Student: How does an antibody hold a surface that is mostly acidic, with amide groups beside the acids and only small greasy spots between them? The target is the ubiquitin-like domain-containing protein from Candidatus Kentron sp. TC, and the binder is an antibody Fv.

Tutor: That is the problem here. Positive charge can answer the acids, but the greasy spots need side chains that fit, and exposed strand backbone needs hydrogen-bonding partners. Every structure and outcome we discuss comes from a prediction model, not from an experiment.

Student: Here are the starting sequences. H: and L: mark the binder's heavy and light chains, numbered sequentially; target residues carry no prefix.

Target: MANEEIKVTLVVPPNDQHIEIELDNSFRPGEIINNLIQEDILPSIQEGYRLAIKGGNELMDRPISEQGVIVGSVLRVLPNTDAGAGLWLIFELFV

Starting design: VH: EVQLVESGGGLVQPGGSLRLSCAASGFTFSSFVMHWVRQAPGKGLEWVASIDPDDGDTYYADSVKGRFTISADTSKNTAYLQMNSLRAEDTAVYYCARAQIRIPGRGYRTLGYWGQGTLVTVSS VL: DIQMTQSPSSLSASVGDRVTITCRASQSISNRLAWYQQKPGKAPKLLIYSASTLQSGVPSRFSGSRSGTDFTLTISSLQPEDFATYYCQQGYSSLLTFGQGTKVEIK

This is the structural model for those sequences.
């Protein structure tokens, strides 16, 4: 499959914010997450994050195009533990 | 396939004007911040200008502020760099570039895609 | 403006050598540092972003690291195709700035 630019929607914790991104379909889940951290959309946490197709499987460390991600796909960003969600709650309590 | 193609370079006298174009394809042009980066012969890279399509904000290097204007025409998928009051030190290859990923309001400061460049020579 | 001071300006090395290029920011830029490779007559190519994250398709012999405002690009085992000029670039500010470049020559 040739590389191509696709639009996908990310659902980002803690408030399930929907963000439409456009990227090369050869991106790996970790690369997407790293860009979200770089742009301060996600905090860096020790346990990290994973991506899953909304209503479907978690994505492995391979190009998203090899795992059924296509134009218009919706991907959920999940902390690897409930600690990520808990960190957001703790942050709100102290702010 | 993402493509960026610069054009409009050439020879111009000091004090003259020139408009560069960056024709874009393979992506949603109106969603991406577009950048101009230049390189004088035998020298390093110098960022010149950026335009953010979300709000029309523009940013300029101090060396070109007041003389250069970046703009975009979404109906033509083309970014422009209007260069006025040209000086010898503006002689360079001019590249257009865009980020590797589009994130709303973000993701524009790391340049994953570049055009081939167009040469501007400012000489008597 | 944020100044990026890159060193050395040039170096010569043999195939298989470990090569280290450094870049210093004039203020904190967090991890907002990219590295580019440029071969003669070509546009620059993004190698590393966020100080240490490899761009897709970049060989694993390239790595980046950060210590405060000092950033390092390392090529663990130099290959003939790595002859090029390397630039760092900060993306912390909307006013982007590049280092002066480091030319890597293969002996």
């Amino acid at each position: 499959m040739a590389n191509e630019e696709i639009k996908v929607t990310l659902v980002v914790p803690p408030n399930d914010q929907h963000i439409e991104i456009e990227l090369d379909n050869s991106f790996r889940p970790g690369e997407i997450i790293n860009n979200l951290i770089q742009e301060d959309i996600l905090p860096s946490i020790q346990e990290g994050y994973r991506l899953a197709i909304k209503g479907g499987n978690e994505l492995m460390d391979r190009p998203i195009s090899e795992q059924g991600v296509i134009v218009g796909s919706v991907l959920r960003v999940l902390p690897n533990t409930d600690a990520g969600a808990g960190l957001w709650l703790i942050f709100e309590l102290f702010v | 396939e993402v493509q960026l193609v610069e054009s409009g370079g050439g020879l111009v006298q000091p004090g003259g004007s020139l408009r560069l174009s960056c024709a874009a394809s393979g992506f949603t042009f109106s969603s991406f911040v577009m950048h101009w980066v230049r390189q004088a012969p035998g020298k390093g890279l110098e960022w010149v200008a950026s335009i953010d399509p979300d709000d029309g904000d523009t940013y300029y290097a101090d060396s070109v502020k007041g003389r250069f204007t970046i703009s975009a025409d979404t109906s033509k998928n083309t970014a422009y760099l209007q260069m006025n009051s040209l000086r010898a030190e503006d002689t360079a290859v001019y590249y257009c570039a865009r980020a590797q990923i589009r994130i709303p309001g973000r993701g524009y400061r790391t340049l994953g895609y570049w055009g081939q460049g167009t040469l501007v020579t400012v000489s008597s | 403006d944020i100044q990026m001071t890159q060193s050395p300006s040039s170096l010569s090395a043999s195939v298989g050598d470990r090569v280290t290029i450094t870049c210093r920011a004039s203020q904190s830029i967090s991890n907002r540092l990219a590295w580019y490779q440029q071969k003669p007559g070509k546009a620059p190519k993004l190698l590393i972003y966020s100080a240490s994250t490899l761009q897709s398709g970049v060989p694993s012999r390239f790595s980046g690291s950060r210590s405060g405002t000092d950033f390092t690009l390392t090529i663990s085992s130099l290959q003939p195709e790595d002859f090029a000029t390397y630039y760092c670039q900060q993306g912390y500010s909307s006013l982007l700035t590049f280092g002066q470049g480091t030319k890597v020559e293969i002996k």

Student: The first candidate carries H:Ile103→Tyr, in the third heavy-chain loop, CDR-H3. How does it do?

Tutor: It is predicted to impair binding severely, so the starting design remains the current lead. There, H:Ile103 packs against target Asn35; with tyrosine, the model finds no placement it trusts. Tyrosine is larger and carries a polar hydroxyl, so my inference is that this spot is strict about side-chain shape.

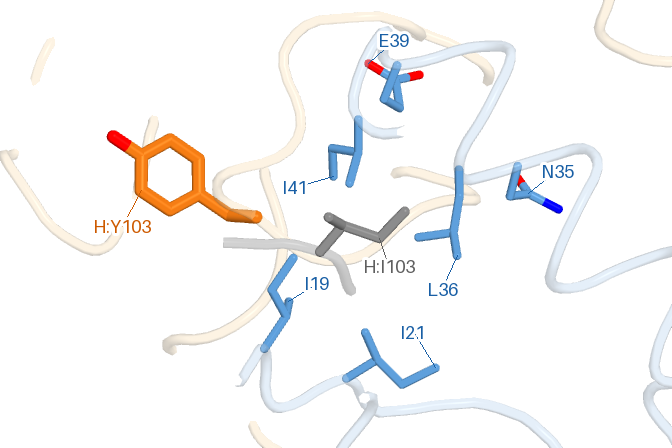
Close-up of H:Ile103→Tyr near target Ile19, Ile21, Asn35, Leu36, Glu39 and Ile41, with the old side chain gray, the new one orange and the target blue. Here and below, any dashes link polar atoms that lie close in one sampled model; the description keeps to bonds found in a majority of the models.

Student: Next door in the same loop is H:Arg102→Ile. What happens?

Tutor: This is a far poorer predicted binder, and the lead is unchanged. H:Arg102 packs on target Glu22 and pairs with it backbone to backbone. The isoleucine version gives no reliable pose. Probably the loss of a positive charge beside an acid matters.

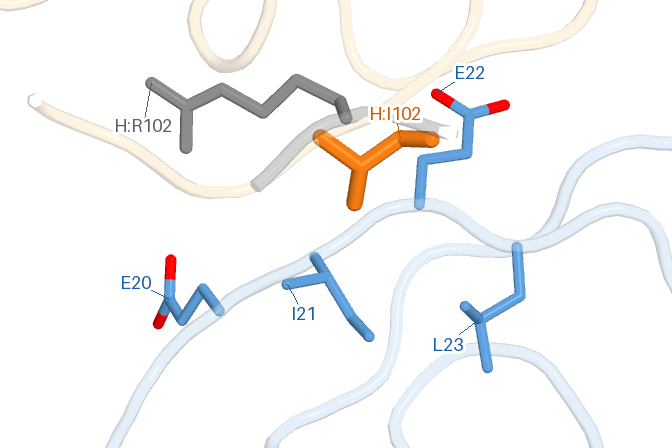
Close-up of H:Arg102→Ile with target Glu20, Ile21, Glu22 and Leu23.

Student: The next candidate has two mutations in CDR-H1, H:Gly26→Ala and H:Phe32→Leu.

Tutor: Together they are predicted to diminish binding, plainly though not drastically, and neither is kept. H:Phe32 packs on Glu22 in the lead, while H:Leu32 has no steady contact. H:Gly26 only grazed Glu5, and the alanine does not hold on there either. Neighbouring H:Thr28 also loses its contacts with Lys7 and Glu22. Losing the flat aromatic ring may contribute, but the pair cannot be separated.

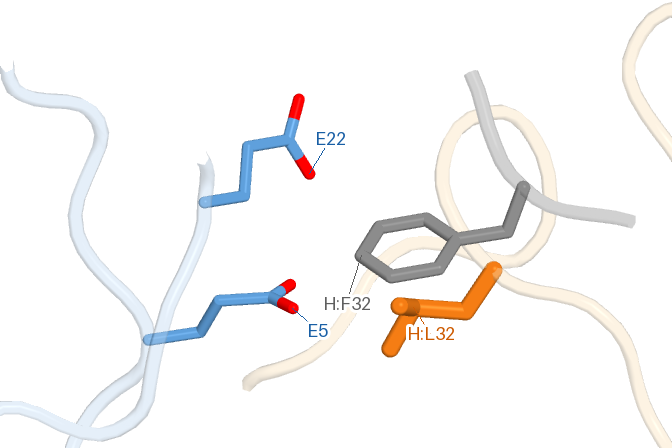
Close-up of H:Phe32→Leu, from the candidate that also carries H:Gly26→Ala, with target Glu5 and Glu22.

Student: What about H:Arg98→Glu, at the start of CDR-H3?

Tutor: Binding is predicted to be far weaker, and the arginine stays. H:Arg98 forms a salt bridge with target Glu5. Glutamate reverses the charge, so acid would face acid, and repulsion is the likely reason that no dependable pose appears.

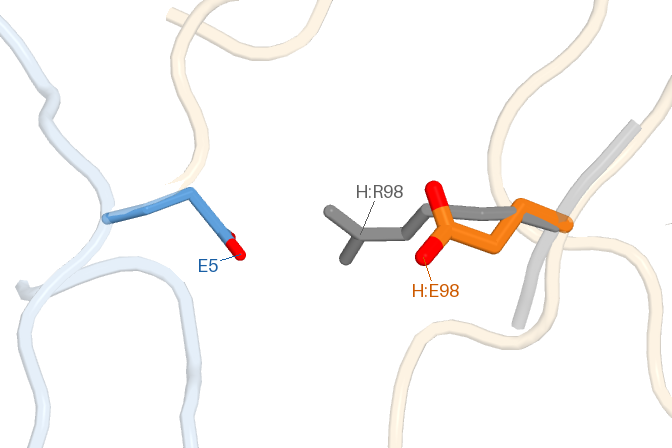
Close-up of H:Arg98→Glu beside target Glu5.

Student: Now the light chain: L:Arg32→Ser, in CDR-L1.

Tutor: The mutation is predicted to be harmful, by a clear margin, so the lead stands. L:Arg32 packs on Gln38, hydrogen-bonds to its backbone and forms a salt bridge with Asp40. L:Ser32 merely brushes Gln38. Serine is short and uncharged, which probably explains the lost grip on Asp40.

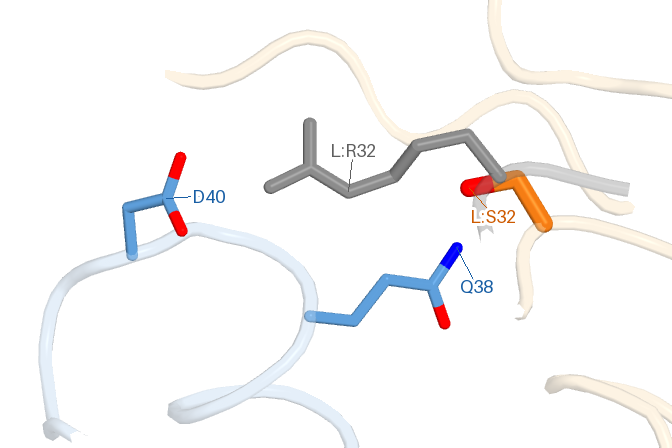
Close-up of L:Arg32→Ser with target Gln38 and Asp40.

Student: Back in CDR-H3, H:Tyr108→Pro changes a residue with no steady target contact. Does it matter?

Tutor: It does: this is a better predicted binder, and it becomes the current lead. H:Pro108 itself only grazes Glu39. The other gains are in the light chain, where L:Asn31 now hydrogen-bonds to Gln38, L:Thr53 to Asn34 and L:Ser56 to Ser26, while L:Ser50 loses one bond to Gln38. Why a change at position 108 should bring these about, the contacts don't show.

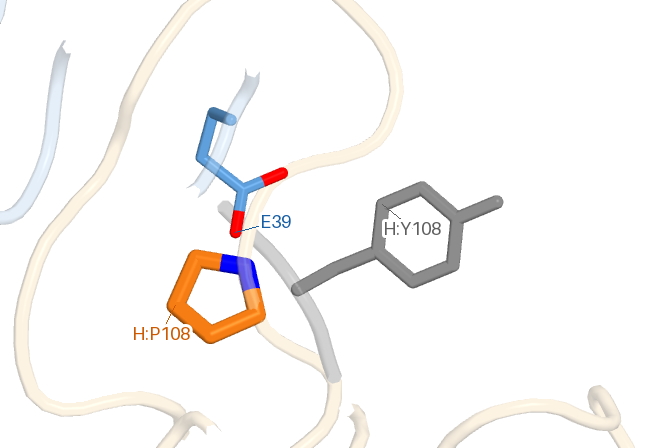
Close-up of H:Tyr108→Pro near target Glu39.

Student: On that new lead, what does H:Gln100→Asn do? It keeps the amide and shortens the side chain.

Tutor: It is predicted to weaken binding greatly, so H:Gln100 is retained. Curiously, H:Asn100 packs on target Phe27, which the glutamine only grazed. But elsewhere L:Tyr49 loses its hydrogen bond to Asn35, L:Arg32 its salt bridge with Glu39, and L:Asn31 its bond to Gln38. Those losses fit the result, though how the shorter amide would cause them is unclear.

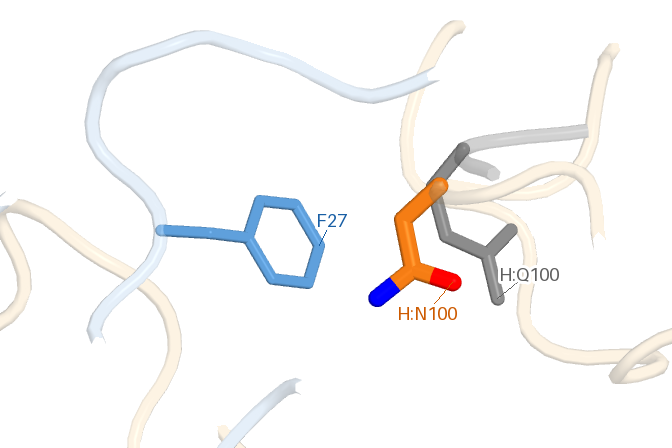
Close-up of H:Gln100→Asn with target Phe27.

Student: H:Arg102 comes up again, this time as H:Arg102→Leu.

Tutor: This too is predicted to bind much more weakly, and the lead is unaltered. The arginine's packing and backbone pairing with Glu22 give way to a model without a credible pose. Like isoleucine, leucine is greasy and uncharged, a poor match for an acid.

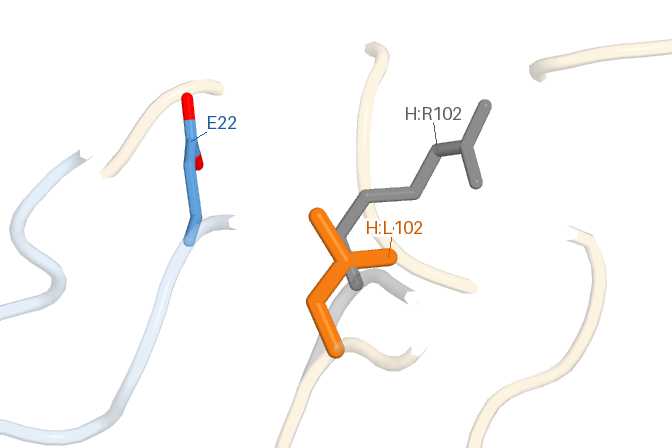
Close-up of H:Arg102→Leu with target Glu22.

Student: And H:Ile103→Leu? The two side chains have the same atoms, only branched differently.

Tutor: Even so, it is predicted to harm binding badly, and isoleucine stays. It packs on Asn35, whereas the leucine version cannot be placed with confidence. Since size and greasiness barely change, the shape of the side chain is the likeliest culprit.

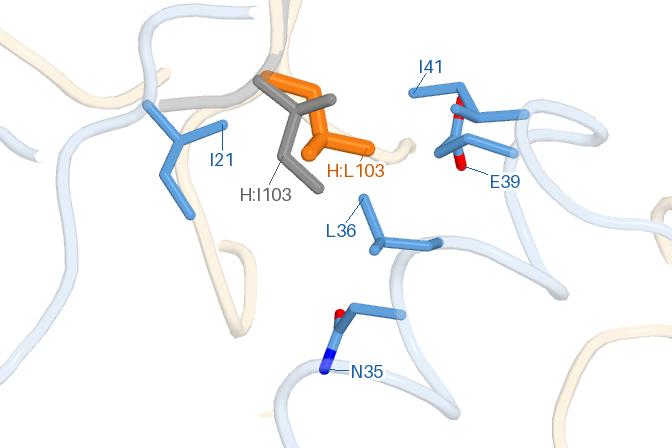
Close-up of H:Ile103→Leu with target Ile21, Asn35, Leu36, Glu39 and Ile41.

Student: Further along the loop, how does H:Arg106→Ile fare?

Tutor: Very poorly: a large loss of binding is predicted, and the mutation is dropped. In this lead H:Arg106 has only a light touch on Glu39, so the contacts alone don't account for so big a drop. A greasy side chain that cannot hydrogen-bond may simply suit this acidic spot badly.

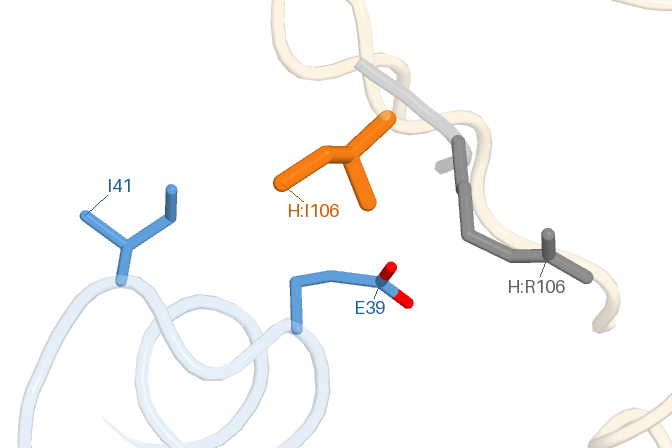
Close-up of H:Arg106→Ile near target Glu39 and Ile41.

Student: The next candidate pairs H:Ile103→Val with L:Tyr49→Glu, a framework position beside CDR-L2.

Tutor: The pair is predicted to be strongly harmful, and the lead carries on without it. Both original residues pack on Asn35, and L:Tyr49 hydrogen-bonds to it as well. Neither replacement gets a trustworthy position. Valine is smaller, and glutamate adds negative charge to an acidic neighbourhood; either could be to blame.

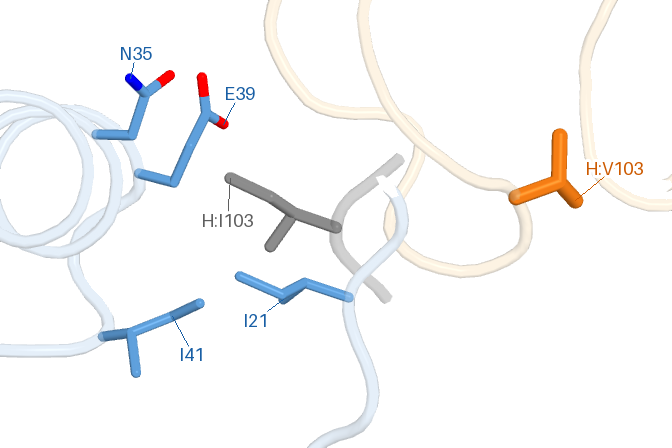
Close-up of H:Ile103→Val, from the candidate that also carries L:Tyr49→Glu, with target Ile21, Asn35, Glu39 and Ile41.

Student: Another double: H:Pro104→Lys with H:Gly107→Tyr, both in CDR-H3.

Tutor: Together they are predicted to boost binding, and both enter the current lead. H:Pro104 packed on Ile19 and Glu20; H:Lys104 still packs on Glu20 and adds a backbone-to-backbone hydrogen bond with it. H:Tyr107 only skims Glu39, as the glycine did. Lysine's positive charge plausibly suits Glu20, but the pair was not split, so the credit is shared.

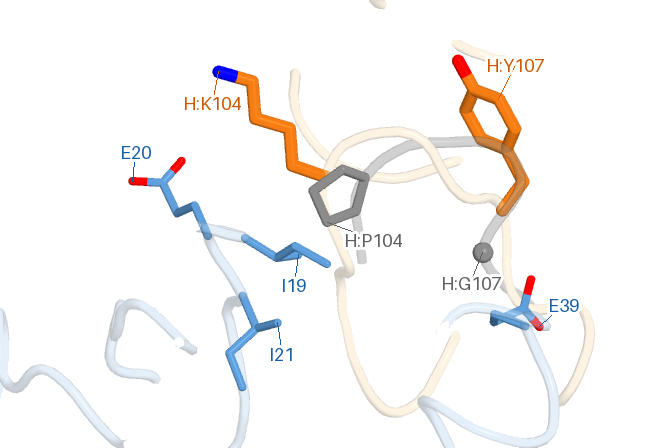
Close-up of H:Pro104→Lys and H:Gly107→Tyr with target Ile19, Glu20, Ile21 and Glu39.

Student: With those two in place, what do H:Ile101→Tyr and L:Tyr49→Leu do?

Tutor: They make a far poorer predicted binder, and neither is kept. H:Ile101 packs on Leu23, Phe27 and Asn35. H:Tyr101 actually touches more, adding Ile21 and a hydrogen bond to Glu39, but H:Arg102 loses its packing on Glu22 and H:Lys104 its backbone bond to Glu20. L:Leu49 cannot replace tyrosine's hydrogen bond to Asn35. Perhaps the bulkier tyrosine disturbs the loop, though the two changes can't be told apart.

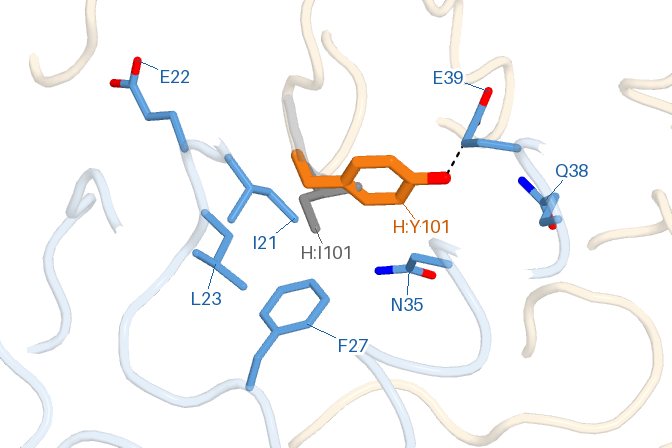
Close-up of H:Ile101→Tyr, from the candidate that also carries L:Tyr49→Leu, with target Ile21, Glu22, Leu23, Phe27, Asn35, Gln38 and Glu39.

Student: Then H:Ile103→Leu returns, now alongside H:Lys104→Arg.

Tutor: Again a steep fall in binding is predicted, and the lead holds. H:Leu103 touches more of the target than isoleucine did, reaching Leu36, Glu39 and Ile41, and H:Arg104 keeps the backbone bond to Glu20 but not the packing. L:Tyr49 loses its bond to Asn35. Leucine also failed alone in an earlier lead, so its shape is a reasonable suspect, not a proven one.

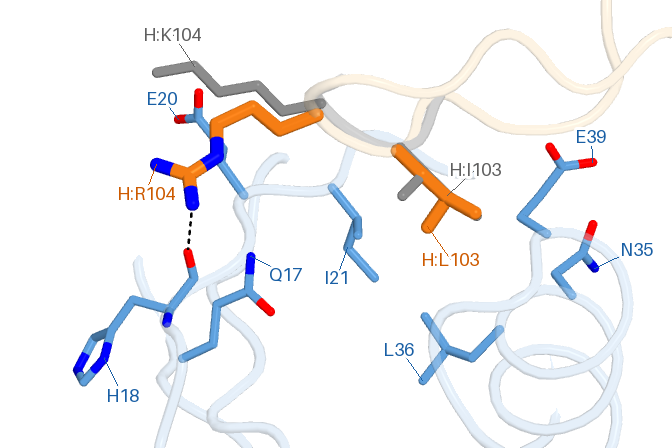
Close-up of H:Ile103→Leu and H:Lys104→Arg with target Gln17, His18, Glu20, Ile21, Asn35, Leu36 and Glu39.

Student: H:Arg106 is changed again, this time to threonine: H:Arg106→Thr.

Tutor: This one is predicted to be harmless, with binding about level, so the lead keeps its arginine. H:Arg106 here packs on Glu39 and Ile41 and hydrogen-bonds to the backbone of Glu39. Threonine keeps the packing without that bond. Being polar, it may suit the spot better than isoleucine, though isoleucine was tried in an earlier lead.

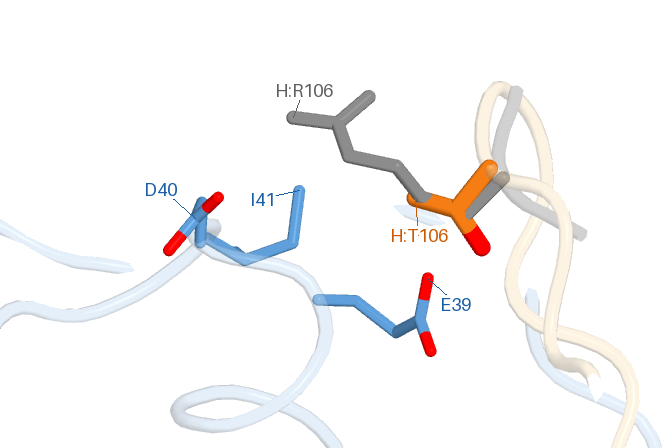
Close-up of H:Arg106→Thr with target Glu39, Asp40 and Ile41.

Student: And H:Gln100→Asn comes back, combined with L:Leu95→Ser in CDR-L3?

Tutor: This time the candidate is predicted to improve binding, and it becomes the lead. H:Asn100 keeps the packing on Phe27 but gives up glutamine's bond to Asn35. L:Ser95, like the leucine, has no steady target contact. Elsewhere, L:Arg32 gains a salt bridge with Glu39, and L:Tyr49 swaps its bond to Asn35 for one to Glu31. The asparagine was harmful alone in an earlier lead, so the benefit may depend on the serine, on the changed loop, or on both.

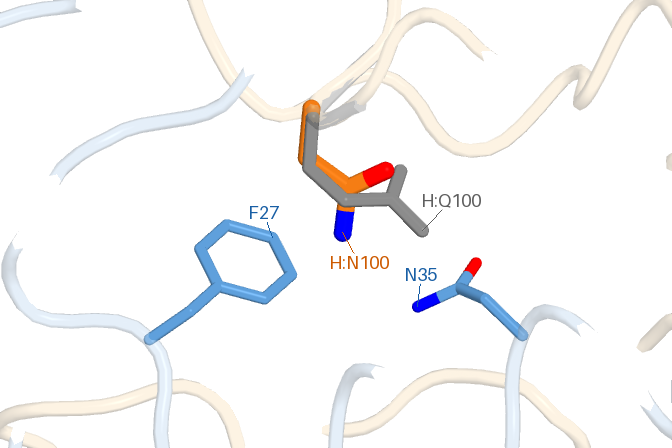
Close-up of H:Gln100→Asn, from the candidate that also carries L:Leu95→Ser, with target Phe27 and Asn35.

Student: So which design comes out on top?

Tutor: That last lead, with H:Gln100→Asn, H:Pro104→Lys, H:Gly107→Tyr, H:Tyr108→Pro and L:Leu95→Ser. It is predicted to bind far better than the starting design.

Final design: VH: EVQLVESGGGLVQPGGSLRLSCAASGFTFSSFVMHWVRQAPGKGLEWVASIDPDDGDTYYADSVKGRFTISADTSKNTAYLQMNSLRAEDTAVYYCARANIRIKGRYPRTLGYWGQGTLVTVSS VL: DIQMTQSPSSLSASVGDRVTITCRASQSISNRLAWYQQKPGKAPKLLIYSASTLQSGVPSRFSGSRSGTDFTLTISSLQPEDFATYYCQQGYSSSLTFGQGTKVEIK

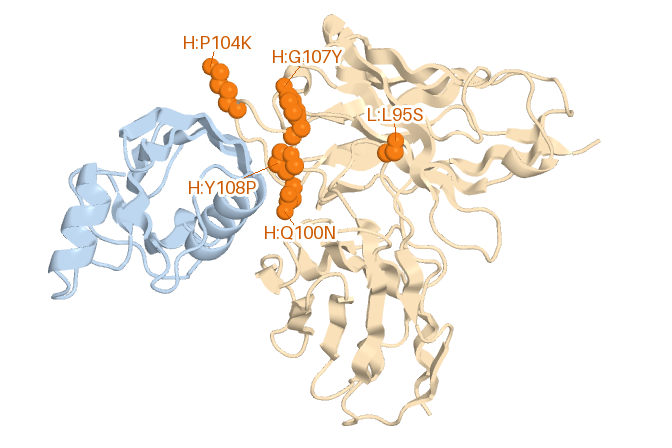
The whole final complex, with the target pale blue, the binder pale orange and the side chains that differ from the start as orange spheres.

Student: What, then, does this target want from a binder?

Tutor: The predictions favor positive charge where the target is acidic: H:Arg98 at Glu5, H:Arg102 at Glu22, and L:Arg32 at Glu39 and Asp40. Avoid reversing the charge at 98, greasy replacements at 102, or a short serine at L:32. H:Lys104 beside Glu20 fits the pattern, but it was only tested with other changes.

The greasy contacts call for fit. H:Ile103 is best left alone: tyrosine and leucine each fail by themselves, and valine fails in a pair. H:Ile101 and L:Tyr49 also look worth keeping, with less certainty, since they were changed only in combinations. The same caution applies to H:Phe32 on Glu22.

H:106 accepts arginine or threonine in the later lead, while isoleucine did badly in an earlier one. Proline at H:108 is favored on its own evidence, whereas asparagine at H:100 depends on its surroundings. And more contacts do not guarantee a better prediction: H:Tyr101 and H:Leu103 both touched more of the target in candidates that fared far worse.